# Side-chain swaps in a minibinder against endonuclease III

The target was endonuclease III from Pseudomonadota.

Target sequence: MLEQHNGEVPEDRAALEALPGVGRKTANVVLNTAFGWPTIAVDTHIFRVCNRTQFAPGKNVEQVEEKLLKVVPAEFKVDCHHWLILHGRYTCIARKPRCGSCIIEDLCEYKEKVDI

Starting minibinder: QSEEEREFRKLRILLLLALAHLQRFAEASGDPDSAEEARAFIRFLRRRLSREPSRPTREELTRALRRLVRSARRFLRRMFRRDPRAFERILAA

Structure prediction before any mutation:
């Protein structure tokens, strides 16, 4: 596929899924992160990160989403959703968040930071 | 803190989260040369962020974020071209 596309990644889900080792989830992540296609919802990772950091605090996922839409410039909303999910999954985890290696630790307003 | 300072904090958080995202995929690439190239790019971006004036305008921060995201997307497309499975490893974990 890349050879038939001048070595460029195609901006098309079906074409991405035709690549060896690329499933629907990977194709969607590529389209979202590399090409800026929109994402849809606040999950538990985004909820936790936004409330701990005070980036976009809310009492429920709807409130968090509303604040995210206001603070994140439109052109970065898709990317930001991905950034927040993975940050919550791998760094700002629910139990014993990894604040010692957190790239935004000095900007984070969480009261219960660990290993800093 | 003024409203402007709170907006600057949030824009800096966005930029640093973008860098962390790039670093995560770079570390998962599995190719030593590609991983080192990605780390060098990330060091360049971090150095640029720390060398910005301490009080840039909102417009200047947005422009910097736009440049970094564009560069990050270009890098991510290049990394995916070399190792599509790096994306799957990150998503599966």
């Amino acid at each position: 596929m890349l050879e038939q596309h001048n070595g460029e990644v195609p901006e098309d889900r079906a074409a991405l899924e035709a690549l060896p080792g690329v499933g629907r989830k990977t194709a969607n992540v590529v389209l979202n992160t590399a090409f800026g296609w929109p994402t849809i919802a606040v999950d538990t990772h985004i909820f936790r990160v936004c409330n701990r950091t005070q980036f976009a605090p809310g009492k429920n996922v709807e409130q968090v989403e509303e604040k995210l839409l206001k603070v994140v410039p439109a052109e970065f909303k898709v990317d930001c959703h991905h950034w927040l999910i993975l940050h919550g999954r791998y760094t700002c985890i629910a139990r014993k968040p990894r604040c010692g290696s957190c790239i935004i630790e000095d900007l984070c307003e969480y009261k219960e930071k660990v290993d800093i | 803190q003024s409203e402007e300072e709170r907006e600057f904090r949030k824009l800096r958080i966005l930029l640093l989260l973008a860098l962390a995202h790039l670093q995560r995929f770079a570390e998962a690439s599995g190719d030593p040369d590609s991983a080192e190239e990605a780390r060098a790019f990330i060091r360049f971006l971090r150095r640029r962020l720390s060398r910005e004036p301490s009080r840039p305008t909102r417009e200047e921060l947005t422009r910097a974020l736009r440049r970094l995201v564009r560069s990050a997307r270009r890098f991510l497309r290049r990394m995916f071209r070399r190792d599509p499975r790096a994306f799957e490893r990150i998503l599966a974990a």

All structures and outcomes described here were computed predictions, not laboratory measurements.

## Round 1: L16Q, A18Y and E88Q

The L16Q/A18Y/E88Q variant was set against the starting design, the initial template, and its predicted binding was inferior. In binder helix 1, Gln16 still lay against the target's Ile103 and Ile104, and Tyr18 against its Trp83. In helix 4, Gln88 lost the glutamate's hydrogen bonds to target Gly23 and Thr26, and the binder shifted. Those losses, or a polar amide beside two isoleucines, may have been responsible.

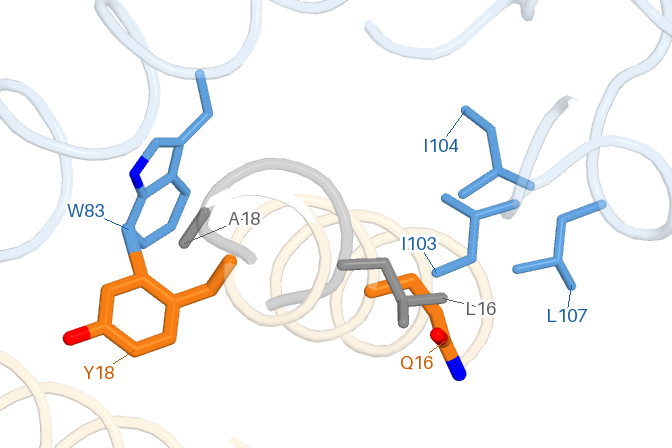
L16Q and A18Y near target Trp83, Ile103 and Ile104, with old side chains gray, new ones orange and target residues blue. Each close-up shows one of several predicted models, with close polar atoms joined by dashes; the discussion ignores those that don't recur across predictions.

## Round 2: V69L

Relative to the template, V69L greatly strengthened the predicted association and was carried forward. Both side chains, in helix 3, met the target's Phe76 and Trp83, but the longer leucine probably filled the space between these rings better. Nearby, binder Arg70 took over from Arg66 in the salt bridge to target Glu75.

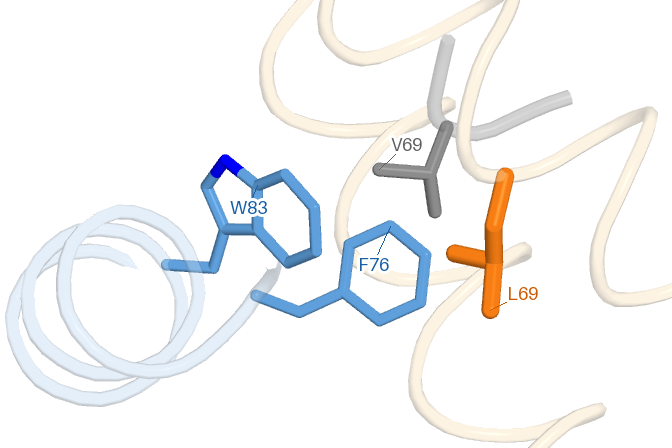
V69L beside target Phe76 and Trp83, with the old binder laid onto the new pose.

## Round 3: E3P, H21S and P53R

The E3P/H21S/P53R variant was expected to bind much more weakly than the template. Binder positions 3 and 53 made no stable target contact before or after. In helix 1, His21 had spanned the target's Trp83 and Leu86, whereas Ser21 reached only Trp83. Lost packing was a plausible cause, although adding and removing prolines could also have disturbed the fold.

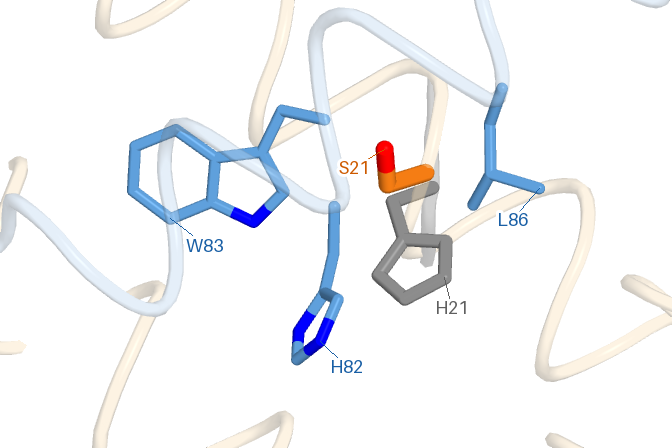
H21S near target His82, Trp83 and Leu86.

## Round 4: R9E, Q23L and R77Y

Set against the template, R9E/Q23L/R77Y proved far inferior in predicted binding. Arg9, in binder helix 1, had formed a salt bridge with target Glu109 and hydrogen bonds to the backbone of target Thr53 and Leu107. Glu9 gave these up and placed like charges together. Binder Tyr77 lost the arginine's salt bridge to target Asp79, and Leu23 lost a marginal contact with target Ile103. The electrostatic changes seemed the likeliest cause.

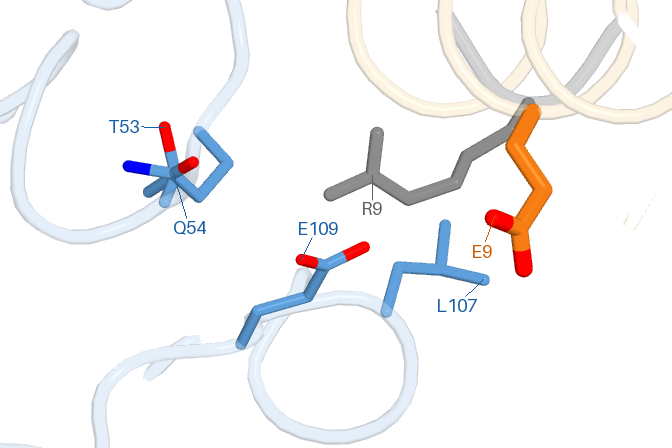
R9E near target Thr53, Leu107 and Glu109.

## Round 5: Q23M and R73I

Together, Q23M and R73I strengthened the modelled association, giving a new template. Binder Met23, like the glutamine, only grazed target Ile103. In helix 3, Ile73 surrendered the arginine's salt bridge to target Asp79 and hydrogen bond to the Glu75 backbone, but kept its packing and extended it to Trp83. Covering this aromatic surface may have outweighed the polar losses, though neither swap was tested alone.

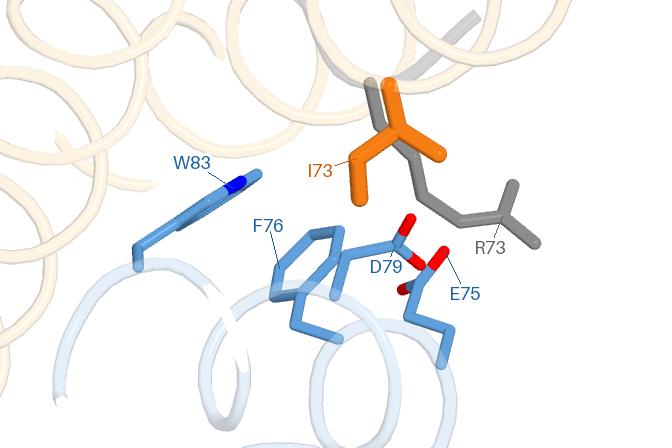
R73I among target Glu75, Phe76, Asp79 and Trp83.

## Round 6: L14W

The L14W variant was predicted to bind far more weakly than the template. Leu14, in binder helix 1, had rested against the target's Phe55 and Cys80. With tryptophan there, no reliable binding arrangement emerged, suggesting that the rigid indole was too bulky for the site.

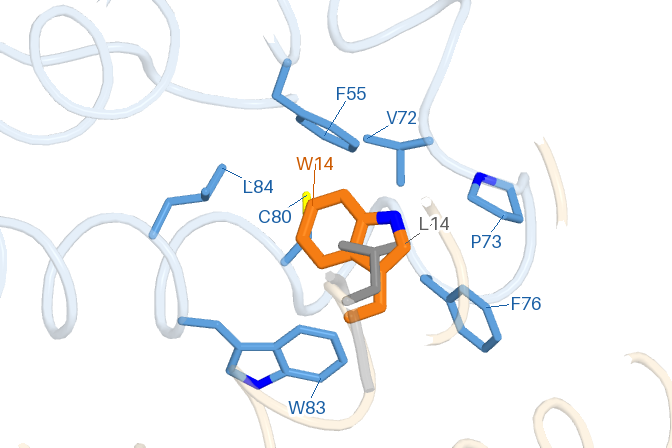
L14W near target Phe55, Cys80 and Trp83.

## Round 7: L11W, R24K and R77Y

The L11W/R24K/R77Y variant was compared with the template, and its computed binding was far inferior. In binder helix 1, Trp11 packed against target Pro73 and Phe76, which leucine had only brushed, and Lys24 retained contact with target Tyr90. Binder Tyr77 reduced the salt bridge with target Asp79 to a hydrogen bond, while binder Ile13 and Leu17 lost target Ile104. These losses may have outweighed the added packing.

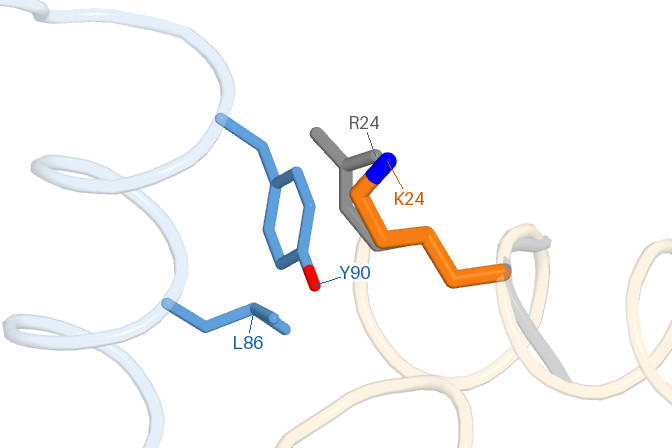
R24K near target Leu86 and Tyr90, with the old binder laid onto the new pose.

## Round 8: L17M and I90E

Relative to the template, L17M with I90E sharply weakened the predicted association. Leu17, in binder helix 1, had touched target Trp83, Leu84, His87 and Ile104, whereas methionine kept only Leu84 and His87. In helix 4, Glu90 lost the isoleucine's packing on target Leu86 and lay against Tyr90 instead. Either loss of hydrophobic contact could have been costly.

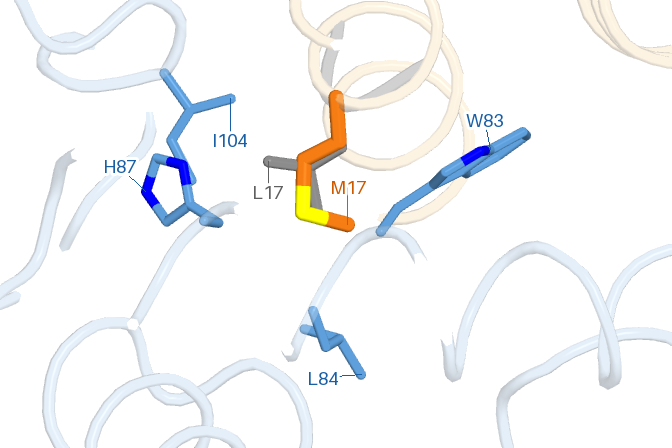
L17M among target Trp83, Leu84, His87 and Ile104.

## Round 9: L69M and A93V

The L69M/A93V variant was expected to bind more weakly than the template. Binder Met69 still met target Phe76 and Trp83, and the terminal Val93 still met target Tyr90. The contacts did not explain the decline, although flexible methionine may have fitted less snugly than leucine.

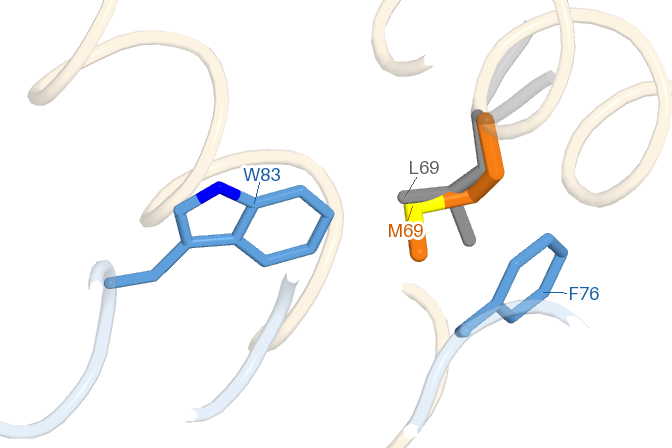
L69M beside target Phe76 and Trp83.

## Round 10: R24M, R89F and I90Y

Set against the template, R24M/R89F/I90Y showed inferior predicted binding. Binder Met24 and Phe89 both gained packing on target Leu86, and the new tyrosine at 90 reached target His82. However, position 90 lost its backbone hydrogen bond to target Tyr90, and binder Leu91 and Ala93 lost contacts. The added rings may have displaced the end of helix 4.

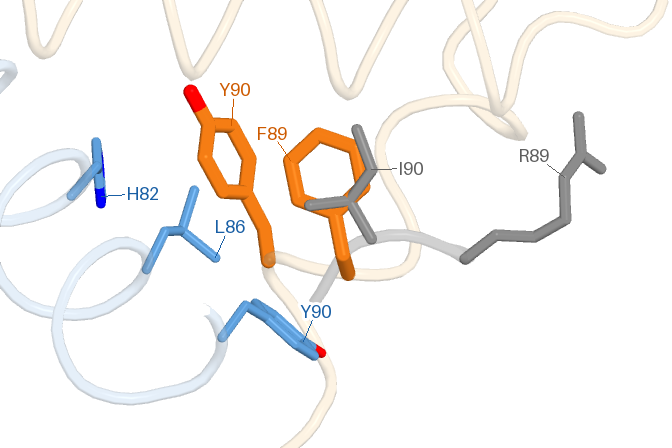
I90Y and R89F near target His82, Leu86 and Tyr90, with the old binder laid onto the new pose.

## Round 11: T62I

T62I left the modelled association essentially unaltered, and the template was retained. Neither side chain at this helix 3 position made lasting contact with the target, which probably explained the indifference.

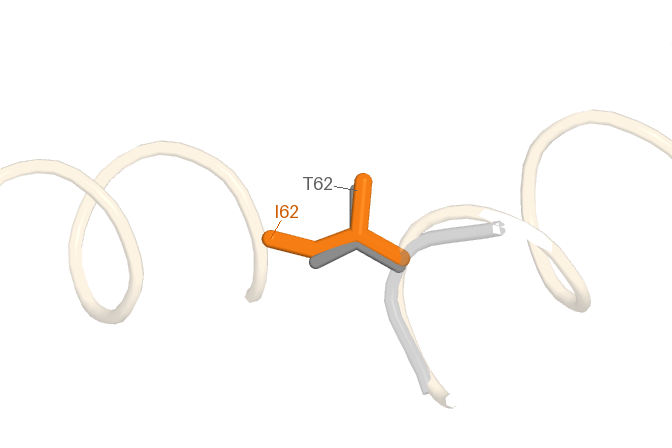
T62I, with no target residue close enough to be drawn.

## Round 12: I13F and L16P

The I13F/L16P variant was predicted to bind more weakly than the template. Binder Phe13 added target Thr53 to the isoleucine's partners, Phe55, Ile104 and Leu107, while Pro16 stayed against target Ile103 and Ile104. Binder Arg9, however, lost its hydrogen bonds and salt bridge. The larger ring, or a proline distorting helix 1, may have dislodged it.

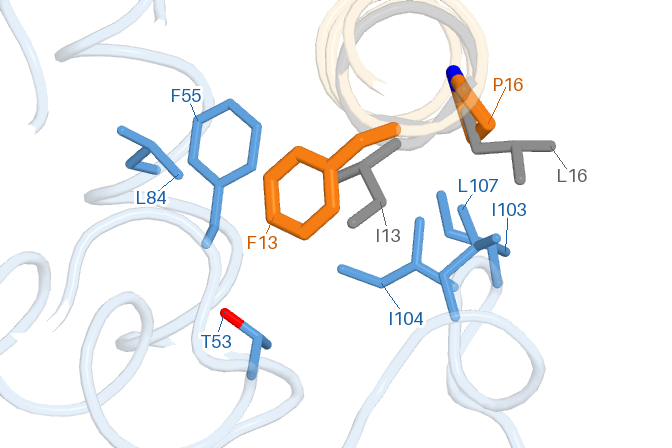
I13F and L16P near target Thr53, Phe55, Ile103, Ile104 and Leu107.

## Round 13: K10P

The K10P variant was set against the template, and their predicted binding was about the same, so the swap was not kept. Like lysine, binder Pro10 packed against target Phe55 and Val71, suggesting that this helix 1 contact did not require a positive charge.

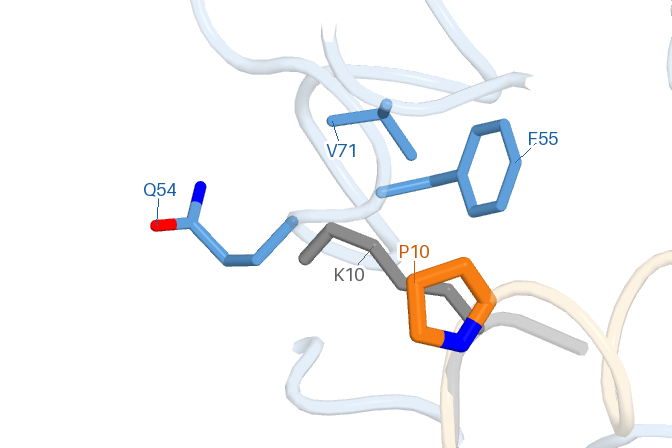
K10P near target Gln54, Phe55 and Val71.

## Round 14: L14M, L91F and A93N

Relative to the template, L14M/L91F/A93N strengthened the computed association, and all three swaps were adopted. Binder Met14 kept target Phe55 and Cys80 and also reached Val72, perhaps because a flexible chain could adapt where tryptophan could not. In helix 4, Phe91 added target His82 while preserving packing on Leu86 and a backbone hydrogen bond to Arg89. Binder Asn93 remained against target Tyr90. The added packing probably helped, but no swap could be credited individually.

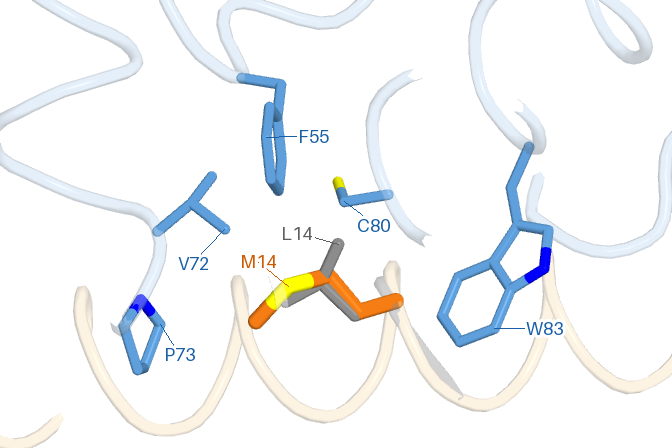
L14M near target Phe55, Val72 and Cys80, with the old binder laid onto the new pose.

## Round 15: A20E

The A20E variant was expected to bind more weakly than the template. Ala20, in binder helix 1, had scarcely reached target Ile103. Glutamate packed there and hydrogen-bonded to target His87 and Thr91, while binder Arg24 lost target Leu86. The new bonds may not have repaid the cost of stripping water from a carboxylate.

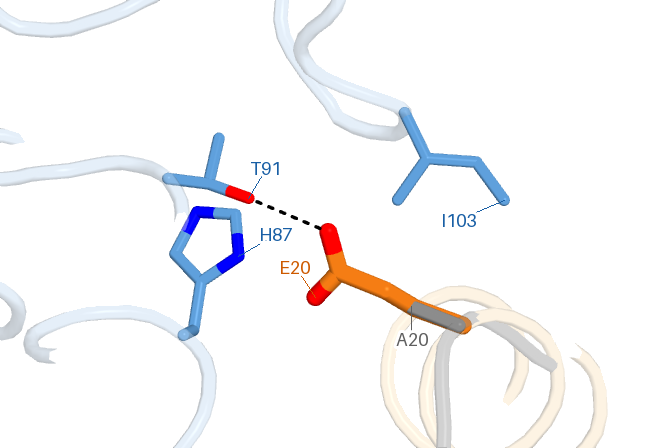
A20E near target His87, Thr91 and Ile103.

## Round 16: A18V

Set against the template, A18V was inferior in predicted binding. Binder Val18 still touched target Trp83, but the surrounding packing changed: binder Met14 traded target Cys80 for Trp83, and Leu17 lost target Leu84. A side chain larger than alanine may have crowded this part of helix 1.

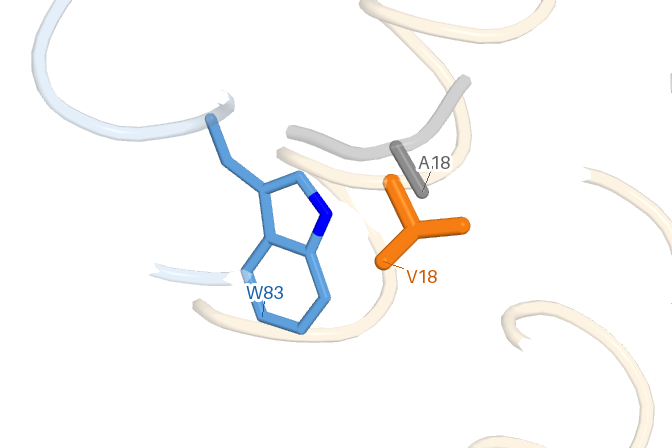
A18V beside target Trp83.

## Round 17: L17F and R78Q

Relative to the template, L17F with R78Q greatly weakened the predicted association. Binder Phe17 added target Trp83 to the leucine's partners, Leu84, His87 and Ile104, while position 78 in helix 3 made no stable contact in either form. The contacts offered no clear explanation, though the ring may have fitted poorly.

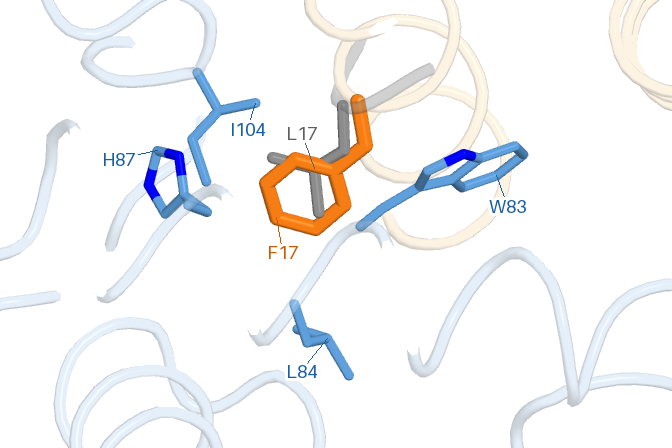
L17F among target Trp83, Leu84, His87 and Ile104.

## What the target favored

The best design, from round 14, carried L14M, Q23M, V69L, R73I, L91F and A93N. Its interface was modelled with confidence, and its predicted binding far surpassed that of the start.

Final sequence: QSEEEREFRKLRIMLLLALAHLMRFAEASGDPDSAEEARAFIRFLRRRLSREPSRPTREELTRALRRLLRSAIRFLRRMFRRDPRAFERIFAN

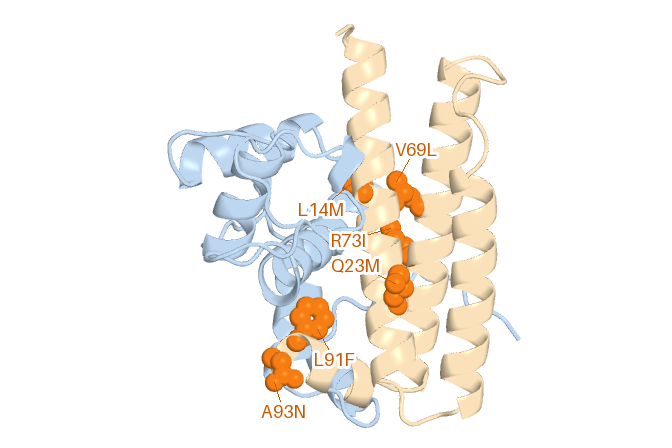
The final complex, with the target pale blue, the binder pale orange and side chains differing from the start as orange spheres.

The predictions favored aliphatic side chains against the target's Phe76 and Trp83, most clearly leucine at binder position 69 and, less certainly, isoleucine at 73. Along helix 1, they favored methionine or leucine at 14, near target Phe55 and Cys80, and a small alanine at 18. The best design also retained Ile13, Leu16 and Leu17 against the hydrophobic patch around target Ile104, with His21, Ile90 and Phe91 covering target Leu86. Binder Arg9 and Arg77 appeared worth keeping opposite target Glu109 and Asp79, although both were replaced only alongside other swaps.

The predictions argued against tryptophan at binder position 14, valine at 18 and glutamate at 20 and, from combined swaps only, against a negative charge at 9 or replacing Leu17 or Ile90. Overall, they favored a close hydrophobic fit flanked by complementary charges over extra bulk or additional hydrogen bonds.